A binder for this site on a leucine-rich repeat domain-containing protein from Gammaproteobacteria faces a mixed chemical problem. Exposed aromatic rings lie among numerous carboxylates, so it must cover nonpolar surface without stranding charged groups away from water. The starting point is a helical minibinder of 88 residues.

Target sequence: MGDVLVFKLREQAGYFDATKFGDSELLKVPDDVVSLSLENAAITDVGISNLPFLYKVRCIDLDSTLITDKSIEVITEFKTLEELWIEDVKITDYGFKLLALLPKLKYVSLWDTEVSDEAYYYVKESLPHLTLEG

Starting binder sequence: DLKQLYGLKKEIRNDSQELHEEAGKISPEEFSKRLEAIKEKVERFEKLLNEQEFPGNKKEHIKVSLTLMQEVLRYFERVLEEKEKAAQ

Structure prediction before any mutation:
């Protein structure tokens, strides 16, 4: 891959910067977003439940937000998702295992989380090409 | 420990993002200087990673970050080469 993931996130057509949004403002995210950044936003599971259905989203950055496994339940509805950043969030093995429901997911960053090897291999059975960073 | 590695990973990501965004605005000489500074941090990251033990397969997952950093460095080397050609 010639492109670097962090550069790709911001440079895609359909990039939407929600890093300064709060929970209620996520109602305003366009449903045609391709790449969504919420990095460091004061976003909880309530905010994620406010998202419209993102029918063609490929990348979501949720690093250092206040989400939990409940947000992963919502995120798994977006079957087009290919890349997910969830560094420094309160995700457990339960939330991580739900990612097996995302058929196109190929990259996840989990730095500073407590996902076990057991949960990782559970997901790899469904997503054999998944790259895990962290 | 893991916190030191994560902090350094974030520094490298931020420095790389800034260099990428400013690449067209700075001289080849300035680009090269900033690239060398990033290389030094990646070398520090690799050294710290090799000096530590982690449970299970955690070390392998952290090595993915190093691989991606090295891909960024290779990309920047190509950018530097193009900037140097354009300056002739």
């Amino acid at each position: 891959m010639g492109d670097v993931l962090v550069f790709k996130l911001r440079e895609q057509a359909g990039y939407f910067d929600a890093t300064k949004f709060g929970d209620s403002e996520l109602l305003k995210v366009p449903d045609d977003v391709v790449s969504l950044s919420l990095e460091n936003a004061a976003i909880t599971d309530v905010g994620i439940s406010n998202l419209p259905f993102l029918y063609k989203v490929r990348c979501i950055d949720l690093d250092s937000t206040l989400i939990t496994d409940k947000s992963i339940e919502v995120i798994t509805e977006f079957k087009t998702l290919e890349e997910l950043w969830i560094e420094d969030v309160k995700i457990t093995d339960y939330g991580f295992k739900l990612l097996a429901l995302l058929p196109k997911l190929k990259y996840v960053s989990l730095w500073d989380t407590e996902v076990s090897d057991e949960a990782y291999y559970y997901v790899k059975e469904s997503l054999p090409h998944l790259t895990l960073e962290g | 420990d893991l916190k030191q590695l994560y902090g350094l990973k974030k520094e490298i990501r931020n420095d790389s993002q800034e260099l990428h965004e400013e690449a067209g605005k700075i001289s080849p000489e300035e680009f090269s200087k900033r690239l060398e500074a990033i290389k030094e941090k990646v070398e520090r990251f690799e050294k710290l990673l090799n000096e530590q033990e982690f449970p299970g397969n955690k070390k392998e997952h952290i090595k993915v970050s190093l691989t991606l950093m090295q891909e960024v460095l290779r990309y920047f080397e190509r950018v530097l080469e193009e900037k140097e050609k354009a300056a002739q």

All structures and effects described here are computational predictions, and none is measured. Each variant is made from the running best and compared with it.

## Variant 1: S65→D

Binder S65, in helix 3, sits against target W111 and E133 and hydrogen-bonds to both. S65→D greatly decreases the predicted affinity. No reliable bound arrangement emerges, probably because aspartate forces a negative charge against E133 where a small, neutral hydroxyl fitted.

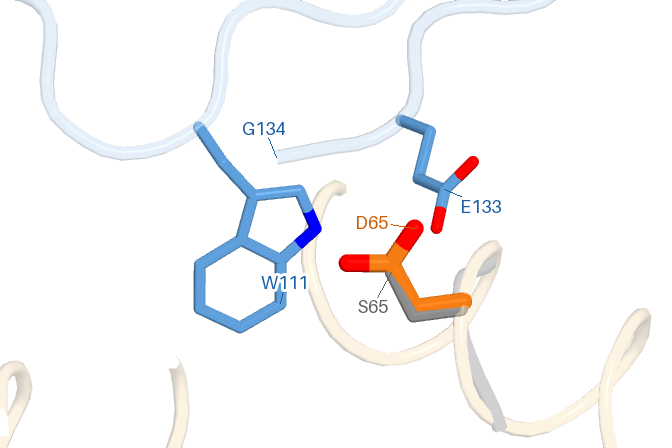
S65→D overlaid on the earlier pose near target W111 and E133, with the old side chain gray, the new one orange and target residues blue. These views use one predicted model apiece and draw its polar contacts as dashes; the text goes by what most predictions agree on, which may be fewer bonds.

## Variant 2: L5→Y and F45→Y

Binder L5 in helix 1 and F45 in helix 2 both rest on target W111. Together, L5→Y and F45→Y are a predicted setback for binding. Neither tyrosine holds a steady contact, the binder shifts, and its Y6 loses a hydrogen bond to target E87. Added bulk and polarity may disturb the nonpolar cover over W111, though neither edit can be blamed individually.

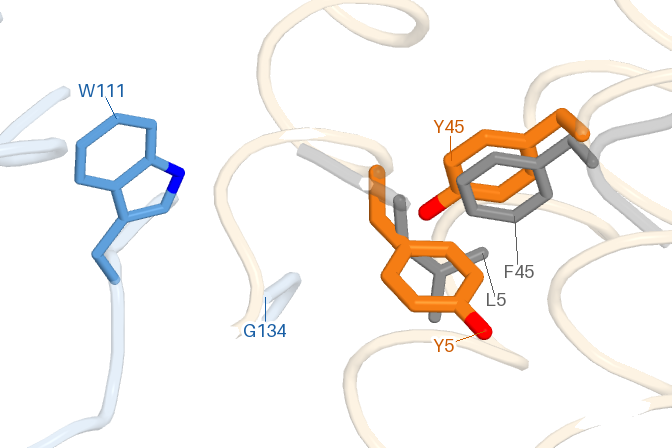
L5→Y and F45→Y beside target W111 and G134.

## Variant 3: N57→D

N57, in a binder loop, makes a backbone hydrogen bond to target D117 and another hydrogen bond to Y121. N57→D is likely a wash. Aspartate keeps the Y121 bond but loses contact with D117, which suggests that this contact is dispensable.

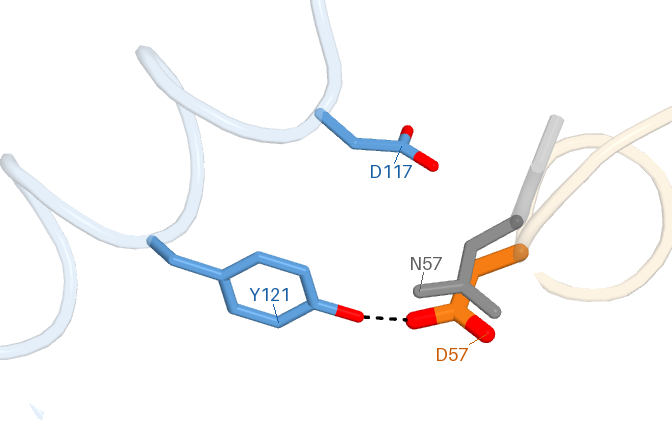
N57→D with target D117 and Y121.

## Variant 4: K9→Y

Binder K9, in helix 1, forms a salt bridge with target E87 and leans on W111. The predicted verdict on K9→Y is a gain, and this variant becomes the running best. Tyrosine lies against target E87, W111 and E133 and hydrogen-bonds to E87 and S109, while binder R13 takes up a salt bridge to E87. The ring plausibly covers this surface better than a flexible lysine.

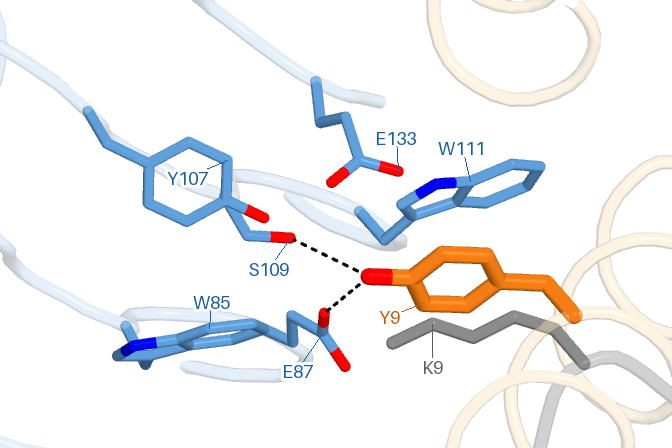
K9→Y among target E87, S109, W111 and E133.

## Variant 5: K58→T

Binder K58, in helix 3, only grazes target D117 and G134. Modelled binding after K58→T is about the same. Threonine makes no lasting contact, consistent with a peripheral position where lysine contributes little.

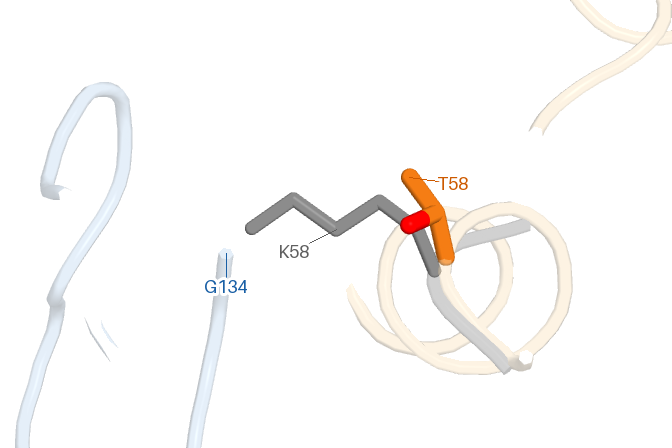
K58→T near target G134.

## Variant 6: Q17→K

Binder Q17, in helix 1, contacts target F7, K8 and R10 and hydrogen-bonds to the K8 backbone. With Q17→K, the binder is expected to bind about as strongly as the running best. Lysine merely brushes target F7 and L9, so the glutamine's contacts appear to add little.

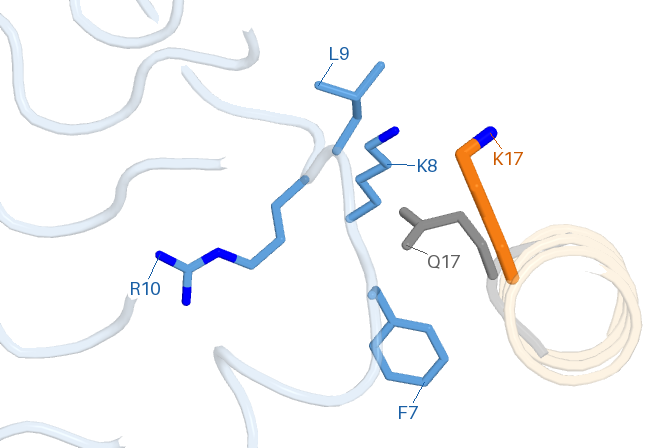
Q17→K beside target F7, K8, L9 and R10.

## Variant 7: Q17→E and I62→S

Here the same glutamine changes along with binder I62, which rests on target W111 from helix 3. Q17→E and I62→S together leave the predicted affinity essentially unaltered. Glutamate retains F7, K8 and the backbone hydrogen bond, and serine still touches W111. Both positions seem tolerant, although opposing effects could cancel.

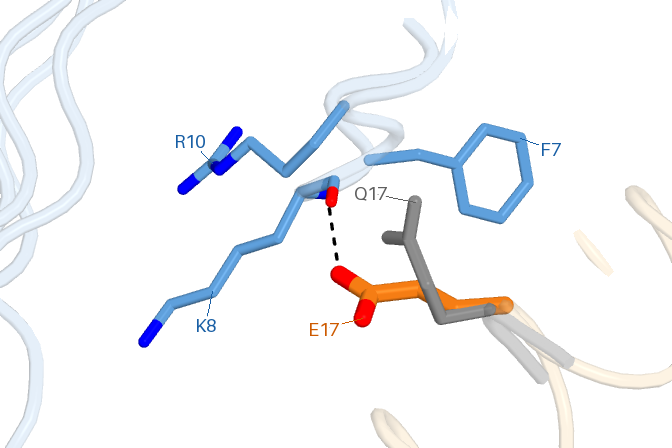
Q17→E beside target F7, K8 and R10.

## Variant 8: Y9→F

Binder Y9 hydrogen-bonds to target E87 and S109, with its ring against W111 and E133. Y9→F is a neutral change for predicted binding. Phenylalanine loses both hydrogen bonds yet keeps the W111 and E133 contacts, implying that the ring, more than the hydroxyl, accounts for the advantage over lysine.

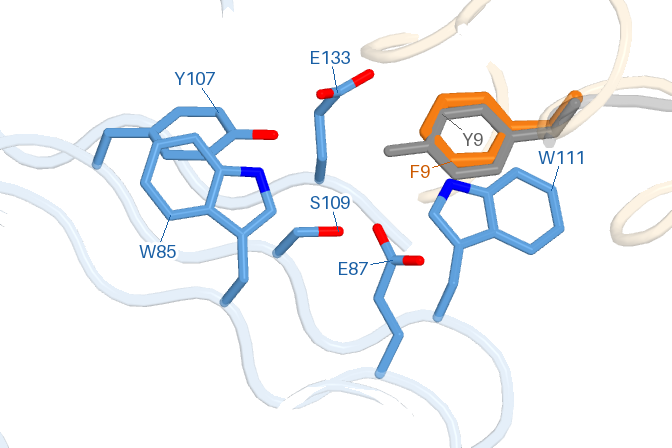
Y9→F among target E87, S109, W111 and E133.

## Variant 9: H20→N

In the running best, H20 of binder helix 1 touches only target F7. H20→N likely makes little difference. Asparagine also reaches F7, so this contact apparently needs no ring.

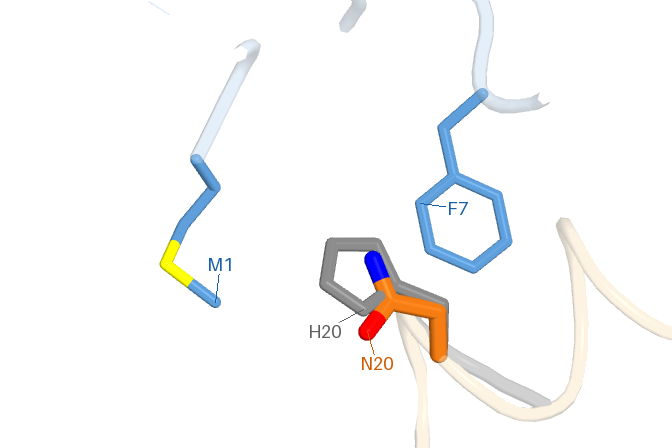
H20→N near target M1 and F7.

## Variant 10: V72→K

Binder V72, in helix 3, also lies against target F7. V72→K registers as a predicted gain and is carried forward. Lysine keeps the F7 contact and adds a hydrogen bond to the backbone of target V6. A polar tip may suit this exposed backbone, but one comparison cannot establish that the bond causes the gain.

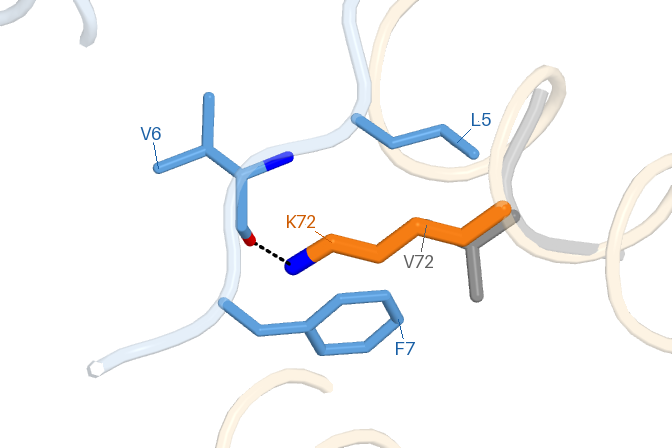
V72→K beside target L5, V6 and F7.

## Variant 11: H20→N

This edit returns with K72 now present, and binder H20 still contacts target F7. Computed binding after H20→N is again about the same. Asparagine preserves that contact while binder Y75 loses its own to F7, suggesting some slack around this ring.

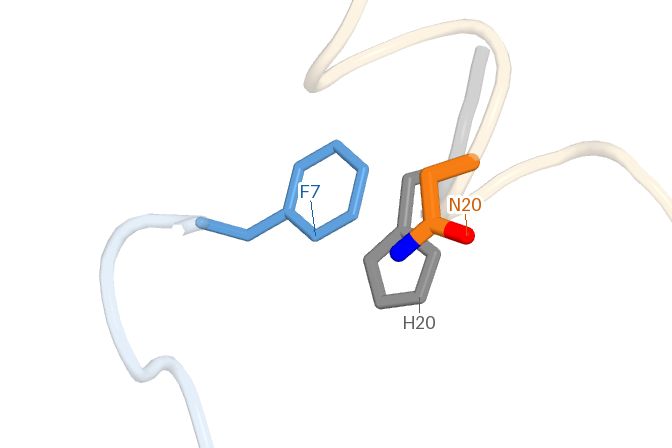
H20→N next to target F7.

## Variant 12: Y9→W

Binder Y9 occupies the patch formed by target E87, S109, W111 and E133. With Y9→W, the binder is predicted to bind far more weakly than the running best. The complex has no dependable modelled geometry. Since tyrosine and phenylalanine both fit, the larger indole probably exceeds the available space.

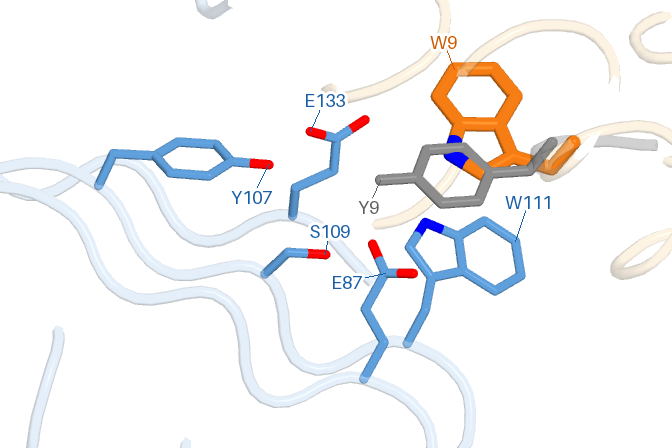
Y9→W overlaid on the earlier pose, with target E87, S109, W111 and E133.

## Variant 13: Y75→Q

Binder Y75, in helix 3, spans target L5 and F7. Y75→Q does not appreciably alter the predicted affinity. Glutamine retains only L5, and the other binder residues around F7 may make the lost contact redundant.

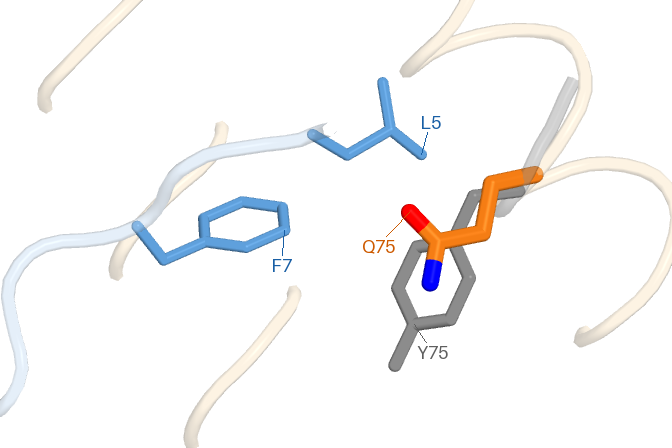
Y75→Q beside target L5 and F7.

## Variant 14: K72→T

Binder K72 touches target F7 and hydrogen-bonds to the V6 backbone. Introduced here, K72→T is predicted to be neutral. Threonine keeps F7 without the hydrogen bond, so that bond is unlikely to explain the earlier gain. Lysine and threonine are both more polar than valine, which may matter, but the contacts do not settle the question.

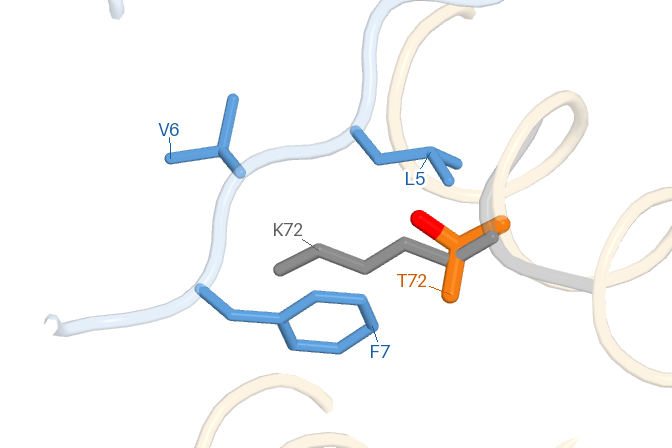
K72→T beside target L5, V6 and F7.

## Variant 15: I62→Y

Binder I62 belongs to the nonpolar group covering target W111. I62→Y is likely a large setback. No trustworthy bound structure is obtained, leaving it unclear whether the ring's bulk or its hydroxyl is responsible.

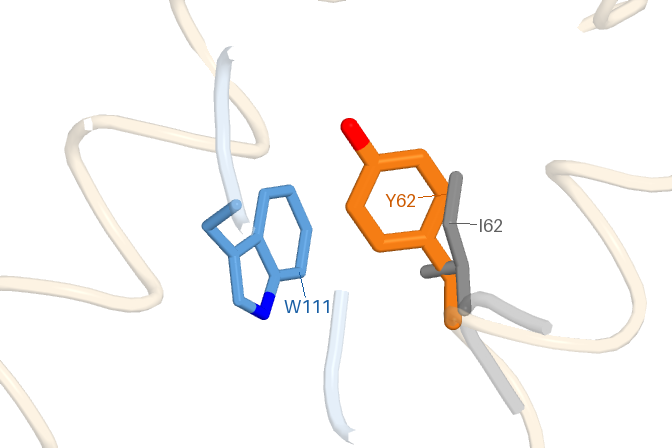
I62→Y overlaid on the earlier pose, next to target W111.

## Variant 16: I62→F

The same isoleucine against target W111 now becomes phenylalanine. For I62→F, the computed verdict is neutral. The ring contacts target W111 and G134, so an aromatic group can fit. Tyrosine's difficulty therefore probably lies in its hydroxyl, which could clash or be buried without a partner at a depth the short serine never reaches.

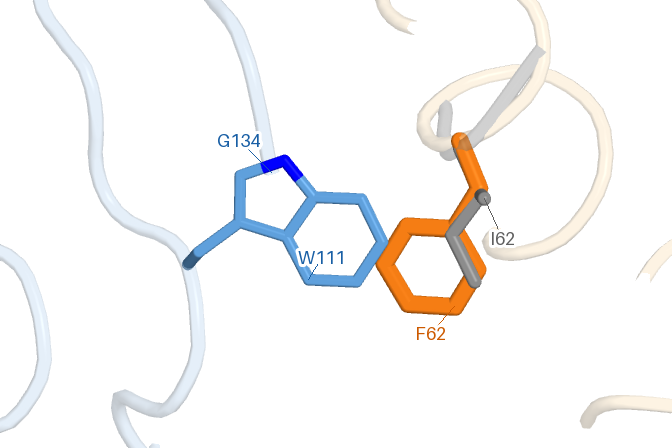
I62→F with target W111 and G134.

## Variant 17: H61→R and E71→Q

Both edits fall in binder helix 3. H61 contacts target D117, Y120 and Y121 and hydrogen-bonds to Y121, while E71 lies at the fringe of target D3, V4 and L5. Predicted binding after H61→R and E71→Q is stronger, and both are kept.

Arginine forms a salt bridge with target D117, hydrogen-bonds to the V115 and G134 backbones, and rests against Y120. Glutamine touches D3 and hydrogen-bonds to the V4 backbone, while binder R74 gains a salt bridge to D3. Adding a positive charge and removing a negative one plausibly suits these acidic surroundings, but the two contributions cannot be separated.

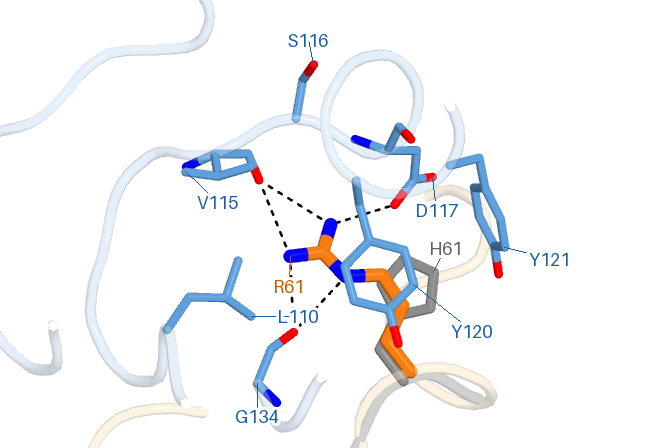
H61→R among target V115, D117, Y120, Y121 and G134.

## What the predictions favor

The overall best design carries K9→Y, H61→R, E71→Q and V72→K. It has a confidently modelled interface and is predicted to bind far better than the starting binder.

Final binder sequence: DLKQLYGLYKEIRNDSQELHEEAGKISPEEFSKRLEAIKEKVERFEKLLNEQEFPGNKKERIKVSLTLMQQKLRYFERVLEEKEKAAQ

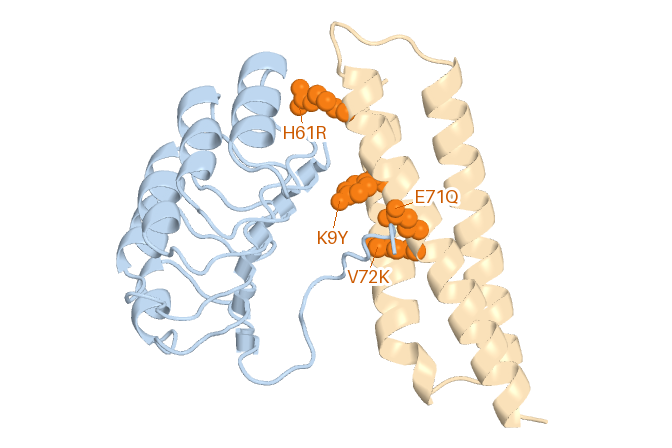
The final complex, with the target pale blue, the binder pale orange and side chains that differ from the start as orange spheres.

The predictions favor a closely fitted cover over target W111. On the binder, this means tyrosine or phenylalanine at position 9, the original L5 and F45, isoleucine or phenylalanine at 62, and a small, neutral serine at 65 beside target E133. They disfavor tryptophan at 9, tyrosine at 62, aspartate at 65, and paired tyrosines at 5 and 45. Binder Y6 and R13 also engage the neighboring carboxylates, although neither is varied here.

Toward the edges, the predictions favor arginine at binder position 61 near target D117 together with glutamine at 71 near D3, and lysine or threonine over valine at 72 beside F7. Binder positions 17, 20, 57, 58 and 75 tolerate the substitutions tried. A modelled hydrogen bond is not by itself evidence of value, since several disappear with no predicted cost, whereas a poor fit around W111 appears very costly.